Biochemist: The target is a DUF2063 domain-containing protein from Gammaproteobacteria. What is its binding site like?

Structural biologist: It is mostly helical, with aromatic and aliphatic side chains bordered by arginines and asparagines, and charged loops toward one end.

Biochemist: The target sequence, possibly one domain of the protein, is: MPAPDSFRDIQYHFTRHLRDPEHEPAPADVEDRRMAIYRRLLFNNVANFIANAFPVLRSLVDDERWQMMMRDYFRNHQATNPLFPQMPTEFLKYLEQERDAQDDPPWMPELAHYEWLETATAIDPREIDMTGIDADGDLLAGVPVLSPLANPVAYTWPVHQLGPDNLPQVAPEQPTYLVVYRNVEDRVGFMELNPVTARLVDLIQSGDGTGQQHIEQIIGEINHPNPEAVMSGGQQALQRLHQCNILLGTRI

The starting design, a 63-residue minibinder, is: RRRRERRKELLKRLRSLFSDVLRRVIRIFRNGPDMDDEEFEKELQKVLDDANEDFRDILKKLR

A model of the two together, with the target as the first chain:
């Protein structure tokens, strides 16, 4: 009886019962004792799945906090896609929207987001397509094209630098601006941006102006005492972004 | 090109991982009358451990 509805119904109800046994009925053809064995084993394996998806986060959170967080997540989070490859996204929702623990490291949600963004960039099914793009175009005179696989982000915490020897208790005064990207060789990387370059990337992402027009807008916004230094620095930023395939070239 | 094809294969493995795990688990439950509780637990643990290791391997190779 391999009807698609029957099998998917079994998977769906099986998963929902395991996450909320008090409110979701067990599948009709399963002994309660045997389901309890499976539920006990599954908690540890869900915790391991999350740890495998967030290895840096796992390494920076002590075992007791991790264990308590995993028990809270497993029992309380109502996933829209239980036990699918979207489990990292469901854990991010839990950290950002549901977790209310007084002693959590304050950088924890942003580190998890950054780590997932690297994975999400790696698994993005899109490929770089140069149709309509001049790879050798003049980035000042032409309209720069941002790669669809480039993900500019801003964080409160310096998530790319966190490690056992660098766990700040107080957020830096300035935000951390990064681009997480996948280049033409399908290698994932990141680039830290200063605030001017972060603004430049934002303008390129949102508008059809030339590189020069975008830099001129920034000069006007910041009222810098040396506009030529801003233009020169902006041109250098465009070149670095292009070298990494964050900018693909100019629109033809 | 080789890197793109390897990536596509890894993505296919990732998409099927959890449904394959659940299929194996359901089969163990259906075969349960032929097992004592110790054997039942061992068979479940093996399925879950294998899935965890495959998941870790897929993600490591994609990074």
């Amino acid at each position: 009886m391999p009807a698609p509805d029957s099998f998917r119904d079994i998977q769906y109800h099986f998963t929902r019962h395991l996450r909320d046994p008090e409110h979701e009925p067990a599948p009709a053809d399963v002994e309660d004792r045997r389901m309890a064995i499976y539920r006990r084993l599954l908690f540890n394996n869900v915790a391991n799945f999350i740890a495998n998806a967030f290895p840096v986060l796992r390494s920076l959170v002590d075992d007791e906090r991790w264990q308590m967080m995993m028990r809270d997540y497993f029992r309380n989070h109502q996933a829209t896609n239980p036990l699918f490859p979207q489990m990292p996204t469901e854990f991010l929702k839990y950290l950002e929207q549901e977790r209310d623990a007084q002693d959590d490291p304050p950088w924890m949600p942003e580190l998890a987001h950054y780590e997932w963004l690297e994975t999400a960039t790696a698994i993005d099914p899109r490929e770089i397509d140069m149709t309509g793009i001049d790879a050798d175009g003049d980035l000042l005179a032409g309209v720069p094209v941002l790669s669809p696989l480039a993900n500019p982000v801003a964080y409160t915490w310096p998530v790319h630098q966190l490690g056992p020897d660098n766990l700040p208790q107080v957020a830096p005064e300035q935000p951390t601006y990064l681009v997480v990207y996948r280049n033409v060789e399908d290698r994932v990387g990141f680039m830290e941006l200063n605030p001017v370059t972060a603004r430049l990337v934002d303008l390129i992402q949102s508008g059809d102006g030339t590189g020069q027009q975008h830099i001129e807008q920034i000069i006007g916004e910041i009222n810098h005492p040396n506009p030529e230094a801003v233009m020169s620095g902006g041109q250098q930023a465009l070149q670095r972004l292009h070298q990494c395939n964050i900018l693909l070239g100019t629109r033809i | 090109r080789r890197r793109r094809e390897r990536r596509k294969e890894l993505l296919k493995r990732l998409r099927s991982l959890f449904s394959d795990v659940l299929r194996r688990v359901i089969r163990i439950f259906r075969n349960g009358p032929d097992m004592d509780d110790e054997e039942f637990e061992k068979e479940l643990q093996k399925v879950l451990d294998d899935a965890n290791e495959d998941f870790r391997d897929i993600l490591k190779k994609l990074r």

How do they meet?

Structural biologist: The binder's first helix runs from the target's loops around E127 and R182 toward F14 and R34. Its second returns along target I37, L41, F49 and N52. Every structure and outcome here is a computer prediction based on a modelled interface, and none is measured.

Biochemist: Each step alters the best design so far. What comes of R to H at position 7, in the first helix?

Structural biologist: It ranks about the same and is not kept. The arginine hydrogen-bonds to the backbone of target D124 but lies against the similarly charged R182. Histidine avoids that pairing of charges, bonds to the backbone of target A122, and touches R182 and D186. The gains and losses may cancel.

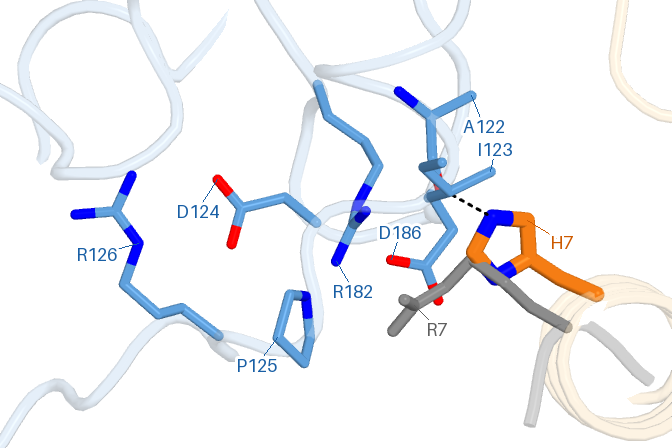
R to H at position 7, with the old side chain gray, the new one orange, and target residues including A122, D124 and R182 blue. These views use one predicted model apiece and draw its polar contacts as dashes; the text goes by what most predictions agree on, which may be fewer bonds.

Biochemist: And F to Y at position 55, in the second helix?

Structural biologist: Computed binding holds level, so phenylalanine stays. It rests against target F49, N52 and A53, whereas tyrosine, with its added hydroxyl, keeps only F49. Binder R4 and K8 also lose their salt bridges to target E127, at no apparent cost.

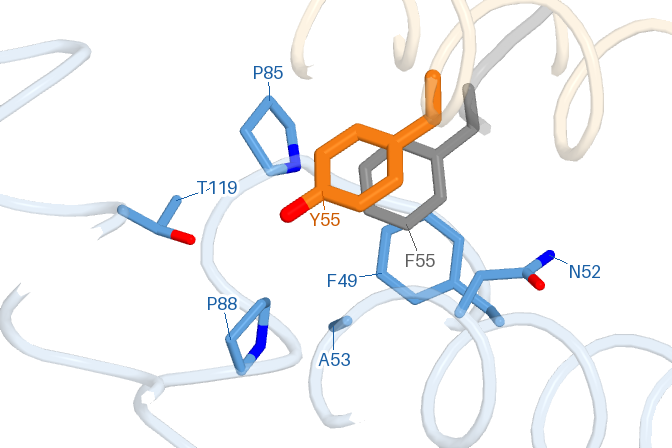
F to Y at position 55, with target F49, N52 and A53.

Biochemist: What about L to F at position 48, midway along that helix?

Structural biologist: That ranks better and becomes the best design so far. Both side chains sit among target Y38, L41, L42 and N45. Since the partners are the same, I infer that the larger, flat ring fills this mostly hydrophobic patch more fully. The gain comes despite lost contacts elsewhere, including binder R3's hydrogen bond to the backbone of target E185.

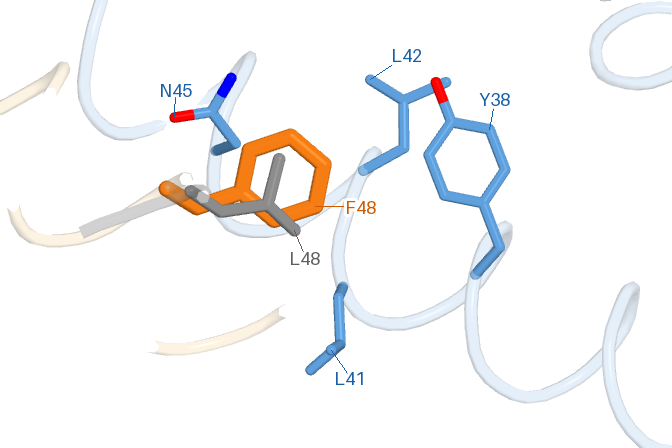
L to F at position 48, with target Y38, L41, L42 and N45.

Biochemist: How does K to L at position 8, in the first helix, fare?

Structural biologist: The ranking hardly moves, and lysine remains. Its salt bridge to target E127 disappears, and leucine finds no lasting partner. The bridge may be worth little, as is common where water competes for the charges.

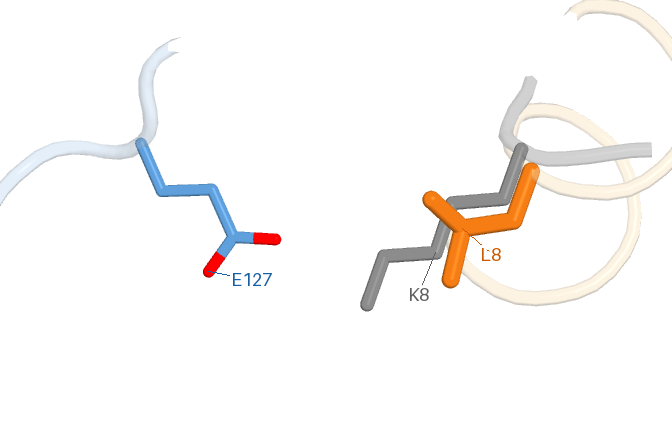
K to L at position 8, with target E127.

Biochemist: What happens with R to Q at position 7?

Structural biologist: Computed binding is essentially unchanged, so the change is dropped. In this design the arginine forms a salt bridge with target D186, besides contacting D124 and R182. Neutral glutamine replaces all that with a hydrogen bond to the D186 backbone. Removing an attraction and a repulsion together may leave little net effect.

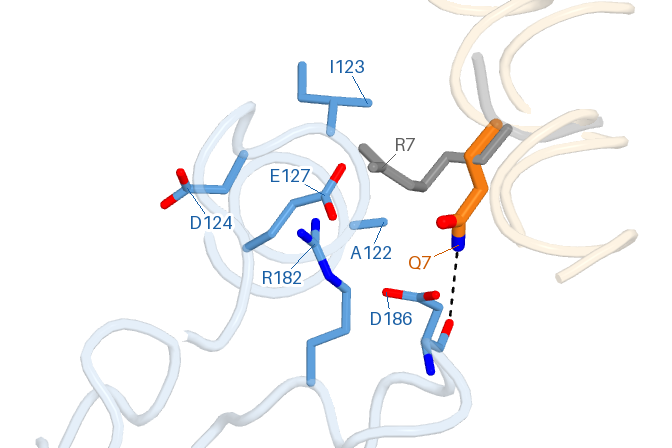
R to Q at position 7, with target D124, R182 and D186.

Biochemist: And N to D at position 52, in the binder's second helix?

Structural biologist: Computed binding goes up, and D52 joins F48 in the best design so far. The binder's asparagine hydrogen-bonds to target N45, N52 and the F49 backbone, and lies against N48 and F49. Aspartate keeps only the bond to target N52, while binder R3 regains its bond to the target's E185 backbone. A charged carboxylate might accept a stronger hydrogen bond, but the contacts do not really explain the gain.

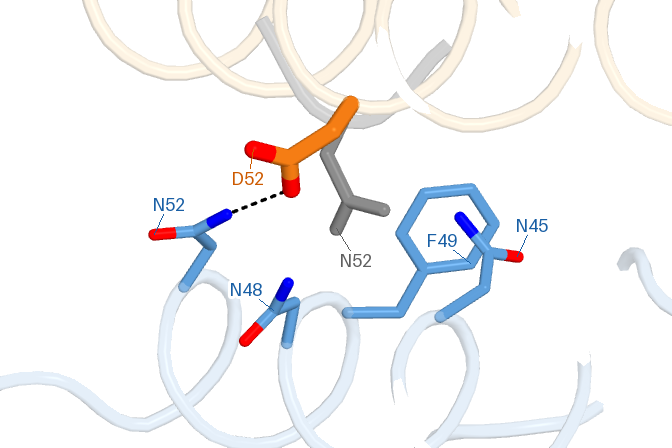
N to D at binder position 52, with target N45, N48, F49 and N52.

Biochemist: What does L to F at position 44, in the same helix, do?

Structural biologist: It ranks far worse, so leucine stays. Either residue touches target Y38 and L41, while at the distant end binder R3 rearranges its loop contacts and R7 gains a hydrogen bond. None of that clearly accounts for so large a drop. Perhaps the ring is too bulky for a space that suits leucine, although it helps just one turn away.

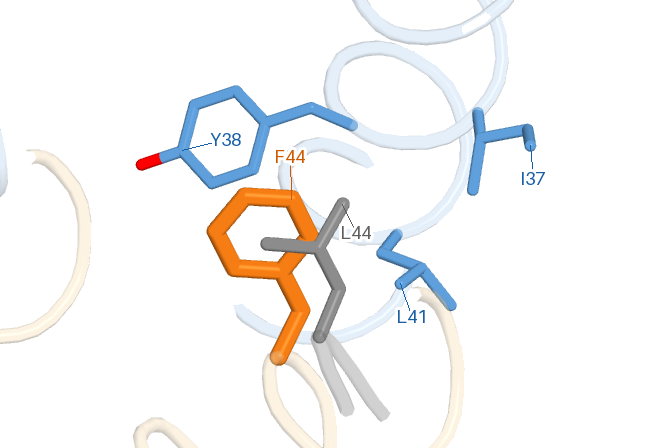
L to F at position 44, with target I37, Y38 and L41.

Biochemist: How about L to M at position 22, in the first helix?

Structural biologist: The two rank about equally, and leucine is retained. It only grazes target Q11 and F14 here, whereas flexible methionine settles against F14. Binder R63 also gains a hydrogen bond to target T119, yet the added contacts bring no predicted benefit.

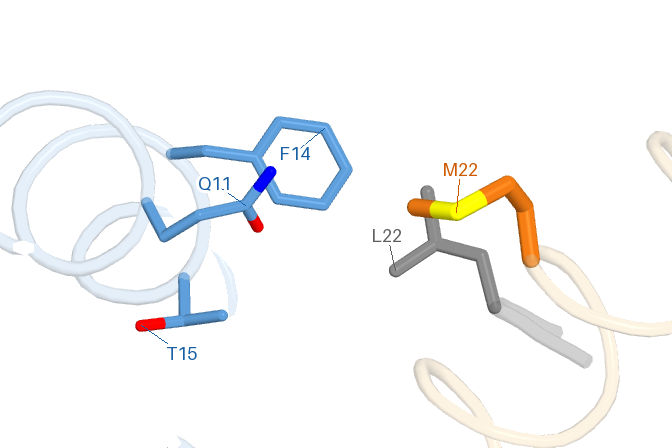
L to M at position 22, with target Q11, F14 and T15.

Biochemist: What follows from L to R at position 59, late in the second helix?

Structural biologist: Computed binding goes down sharply, and the change is discarded. Leucine lies against target N52, while arginine hydrogen-bonds to target T119 instead, and binder F55 loses its own contact with N52. New contacts from binder R7 and L11 do not compensate. A long, charged side chain probably disturbs the local fit and is costly to pull out of water.

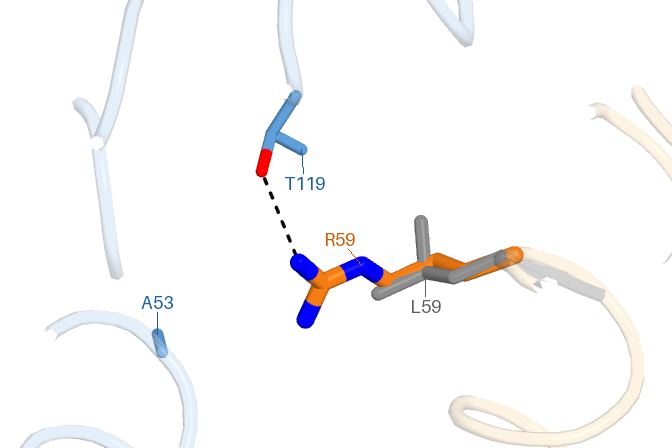
L to R at position 59, with target A53 and T119 and the old binder laid onto the new pose.

Biochemist: And R to L at position 7?

Structural biologist: There is no real shift in rank, so arginine stays. Leucine gives up the hydrogen bond to target D124 and the salt bridge to D186, and merely brushes A122, I123 and R182. Elsewhere, binder R3 bonds to the D186 backbone and F18 reaches target M87. With histidine and glutamine also tolerated, this position seems undemanding.

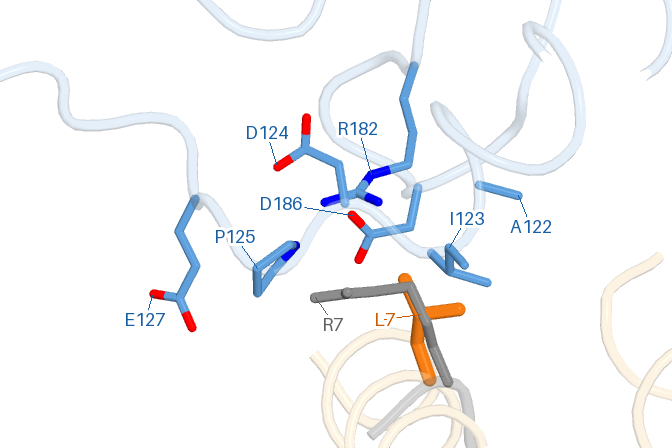
R to L at position 7, with target A122, I123, D124, R182 and D186.

Biochemist: What about F to L at position 48, now with the binder's D52 in place?

Structural biologist: It ranks worse, so F48 is kept. Leucine still meets target L41, L42 and N45, and its backbone hydrogen-bonds to N45, but the contact with Y38 goes, as does binder K8's salt bridge. The starting leucine does reach Y38 and also ranks below phenylalanine, so fuller filling of the patch is a likelier explanation than that contact alone.

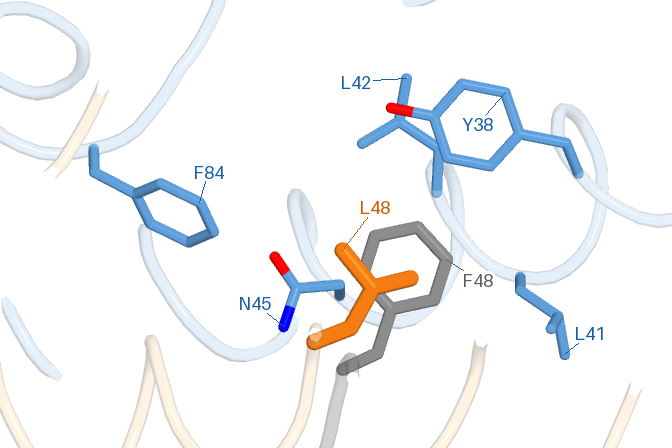
F to L at position 48, with target Y38, L41, L42, N45 and F84.

Biochemist: Where does I to R at position 26, in the first helix, come out?

Structural biologist: About level, and isoleucine remains. It touches target F7 and Q11, whereas arginine stretches to H17 and L18 and hydrogen-bonds to the H17 backbone. Binder R30 also picks up target H23. One set of contacts seems to substitute for the other.

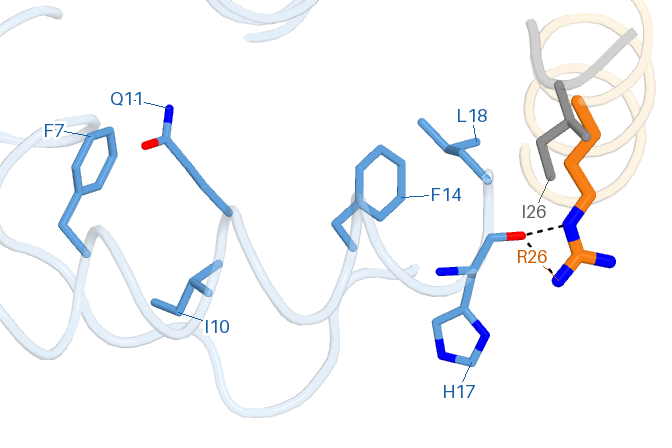
I to R at position 26, with target F7, Q11, H17 and L18.

Biochemist: What is the effect of K to V at position 8?

Structural biologist: Computed binding stays much the same, and valine is not adopted. Like leucine, it loses the salt bridge to target E127 and makes no consistent contact in return.

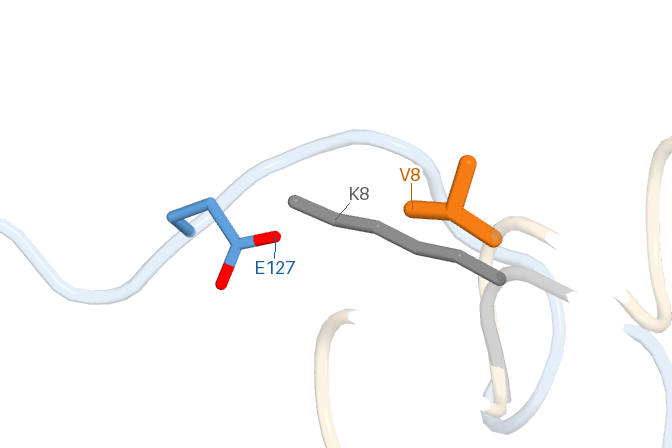
K to V at position 8, with target E127.

Biochemist: And F to K at position 48?

Structural biologist: That step ranks far worse, leaving F48 in place. Lysine keeps target N45 but loses Y38, L41 and L42. Among other shifts, binder Q45 comes off target L41 and K8 loses its salt bridge. A slender, charged side chain presumably cannot cover this hydrophobic surface as the ring does.

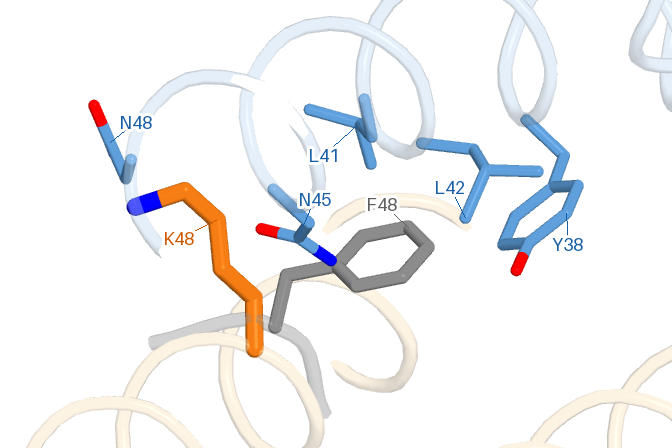
F to K at position 48, with target Y38, L41, L42, N45 and N48.

Biochemist: How does K to E at position 8 do?

Structural biologist: It makes no appreciable difference to the ranking, so lysine stays. The salt bridge gives way to a negative charge close to target E127. That even a reversed charge is tolerated suggests this pairing contributes little.

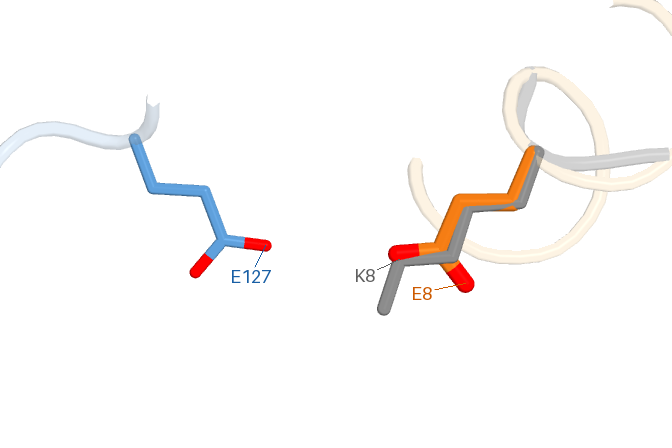
K to E at position 8, with target E127.

Biochemist: What about R to H at position 23, in the first helix?

Structural biologist: Computed binding is steady, and the change is not carried forward. Arginine has no persistent target contact in this design. Histidine leans against target F7, which apparently adds little.

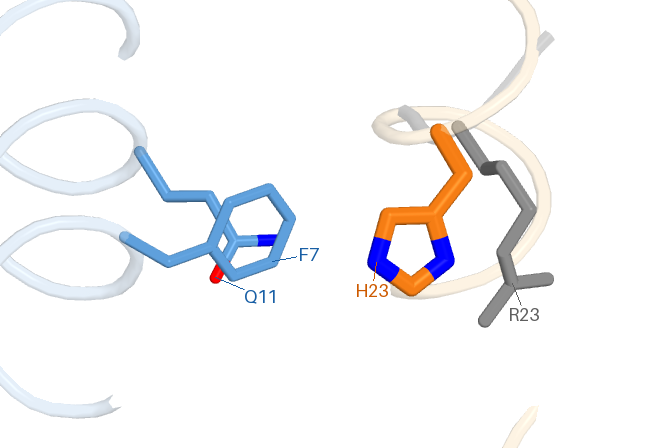
R to H at position 23, with target F7 and Q11.

Biochemist: Which design is best overall?

Structural biologist: The one with L to F at position 48 and N to D at position 52. It ranks better than the start, and its interface is predicted with confidence. Its sequence is: RRRRERRKELLKRLRSLFSDVLRRVIRIFRNGPDMDDEEFEKELQKVFDDADEDFRDILKKLR

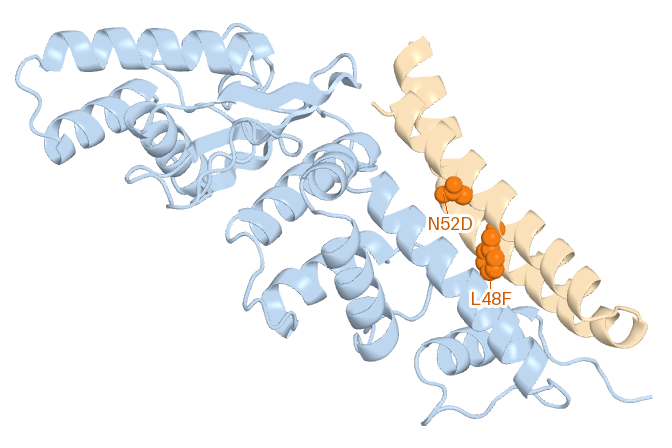
The final complex, with the target pale blue, the binder pale orange, and the side chains that differ from the start as orange spheres.

Biochemist: So what does this target want from a binder?

Structural biologist: The predictions favor a second helix with carefully sized hydrophobic side chains facing target Y38 and L41. At binder position 48 that means phenylalanine over leucine, and at 44 leucine over phenylalanine. Facing target N52, they favor aspartate over asparagine at binder position 52, and leucine at 59.

The modelled interface also uses binder F18 against target F49, F84 and P85, and binder V25 and F29 against target F14 and Y38. The binder's acidic D37 and E41 pair with the target's arginines at 33, 34 and 40. No step varies these, so their importance is inferred from structure alone.

Binder positions 7, 8, 22, 23, 26 and 55 accept the changes tried without gain. The ones to avoid are lysine at 48, phenylalanine at 44 and arginine at 59, each of which sends computed binding far down.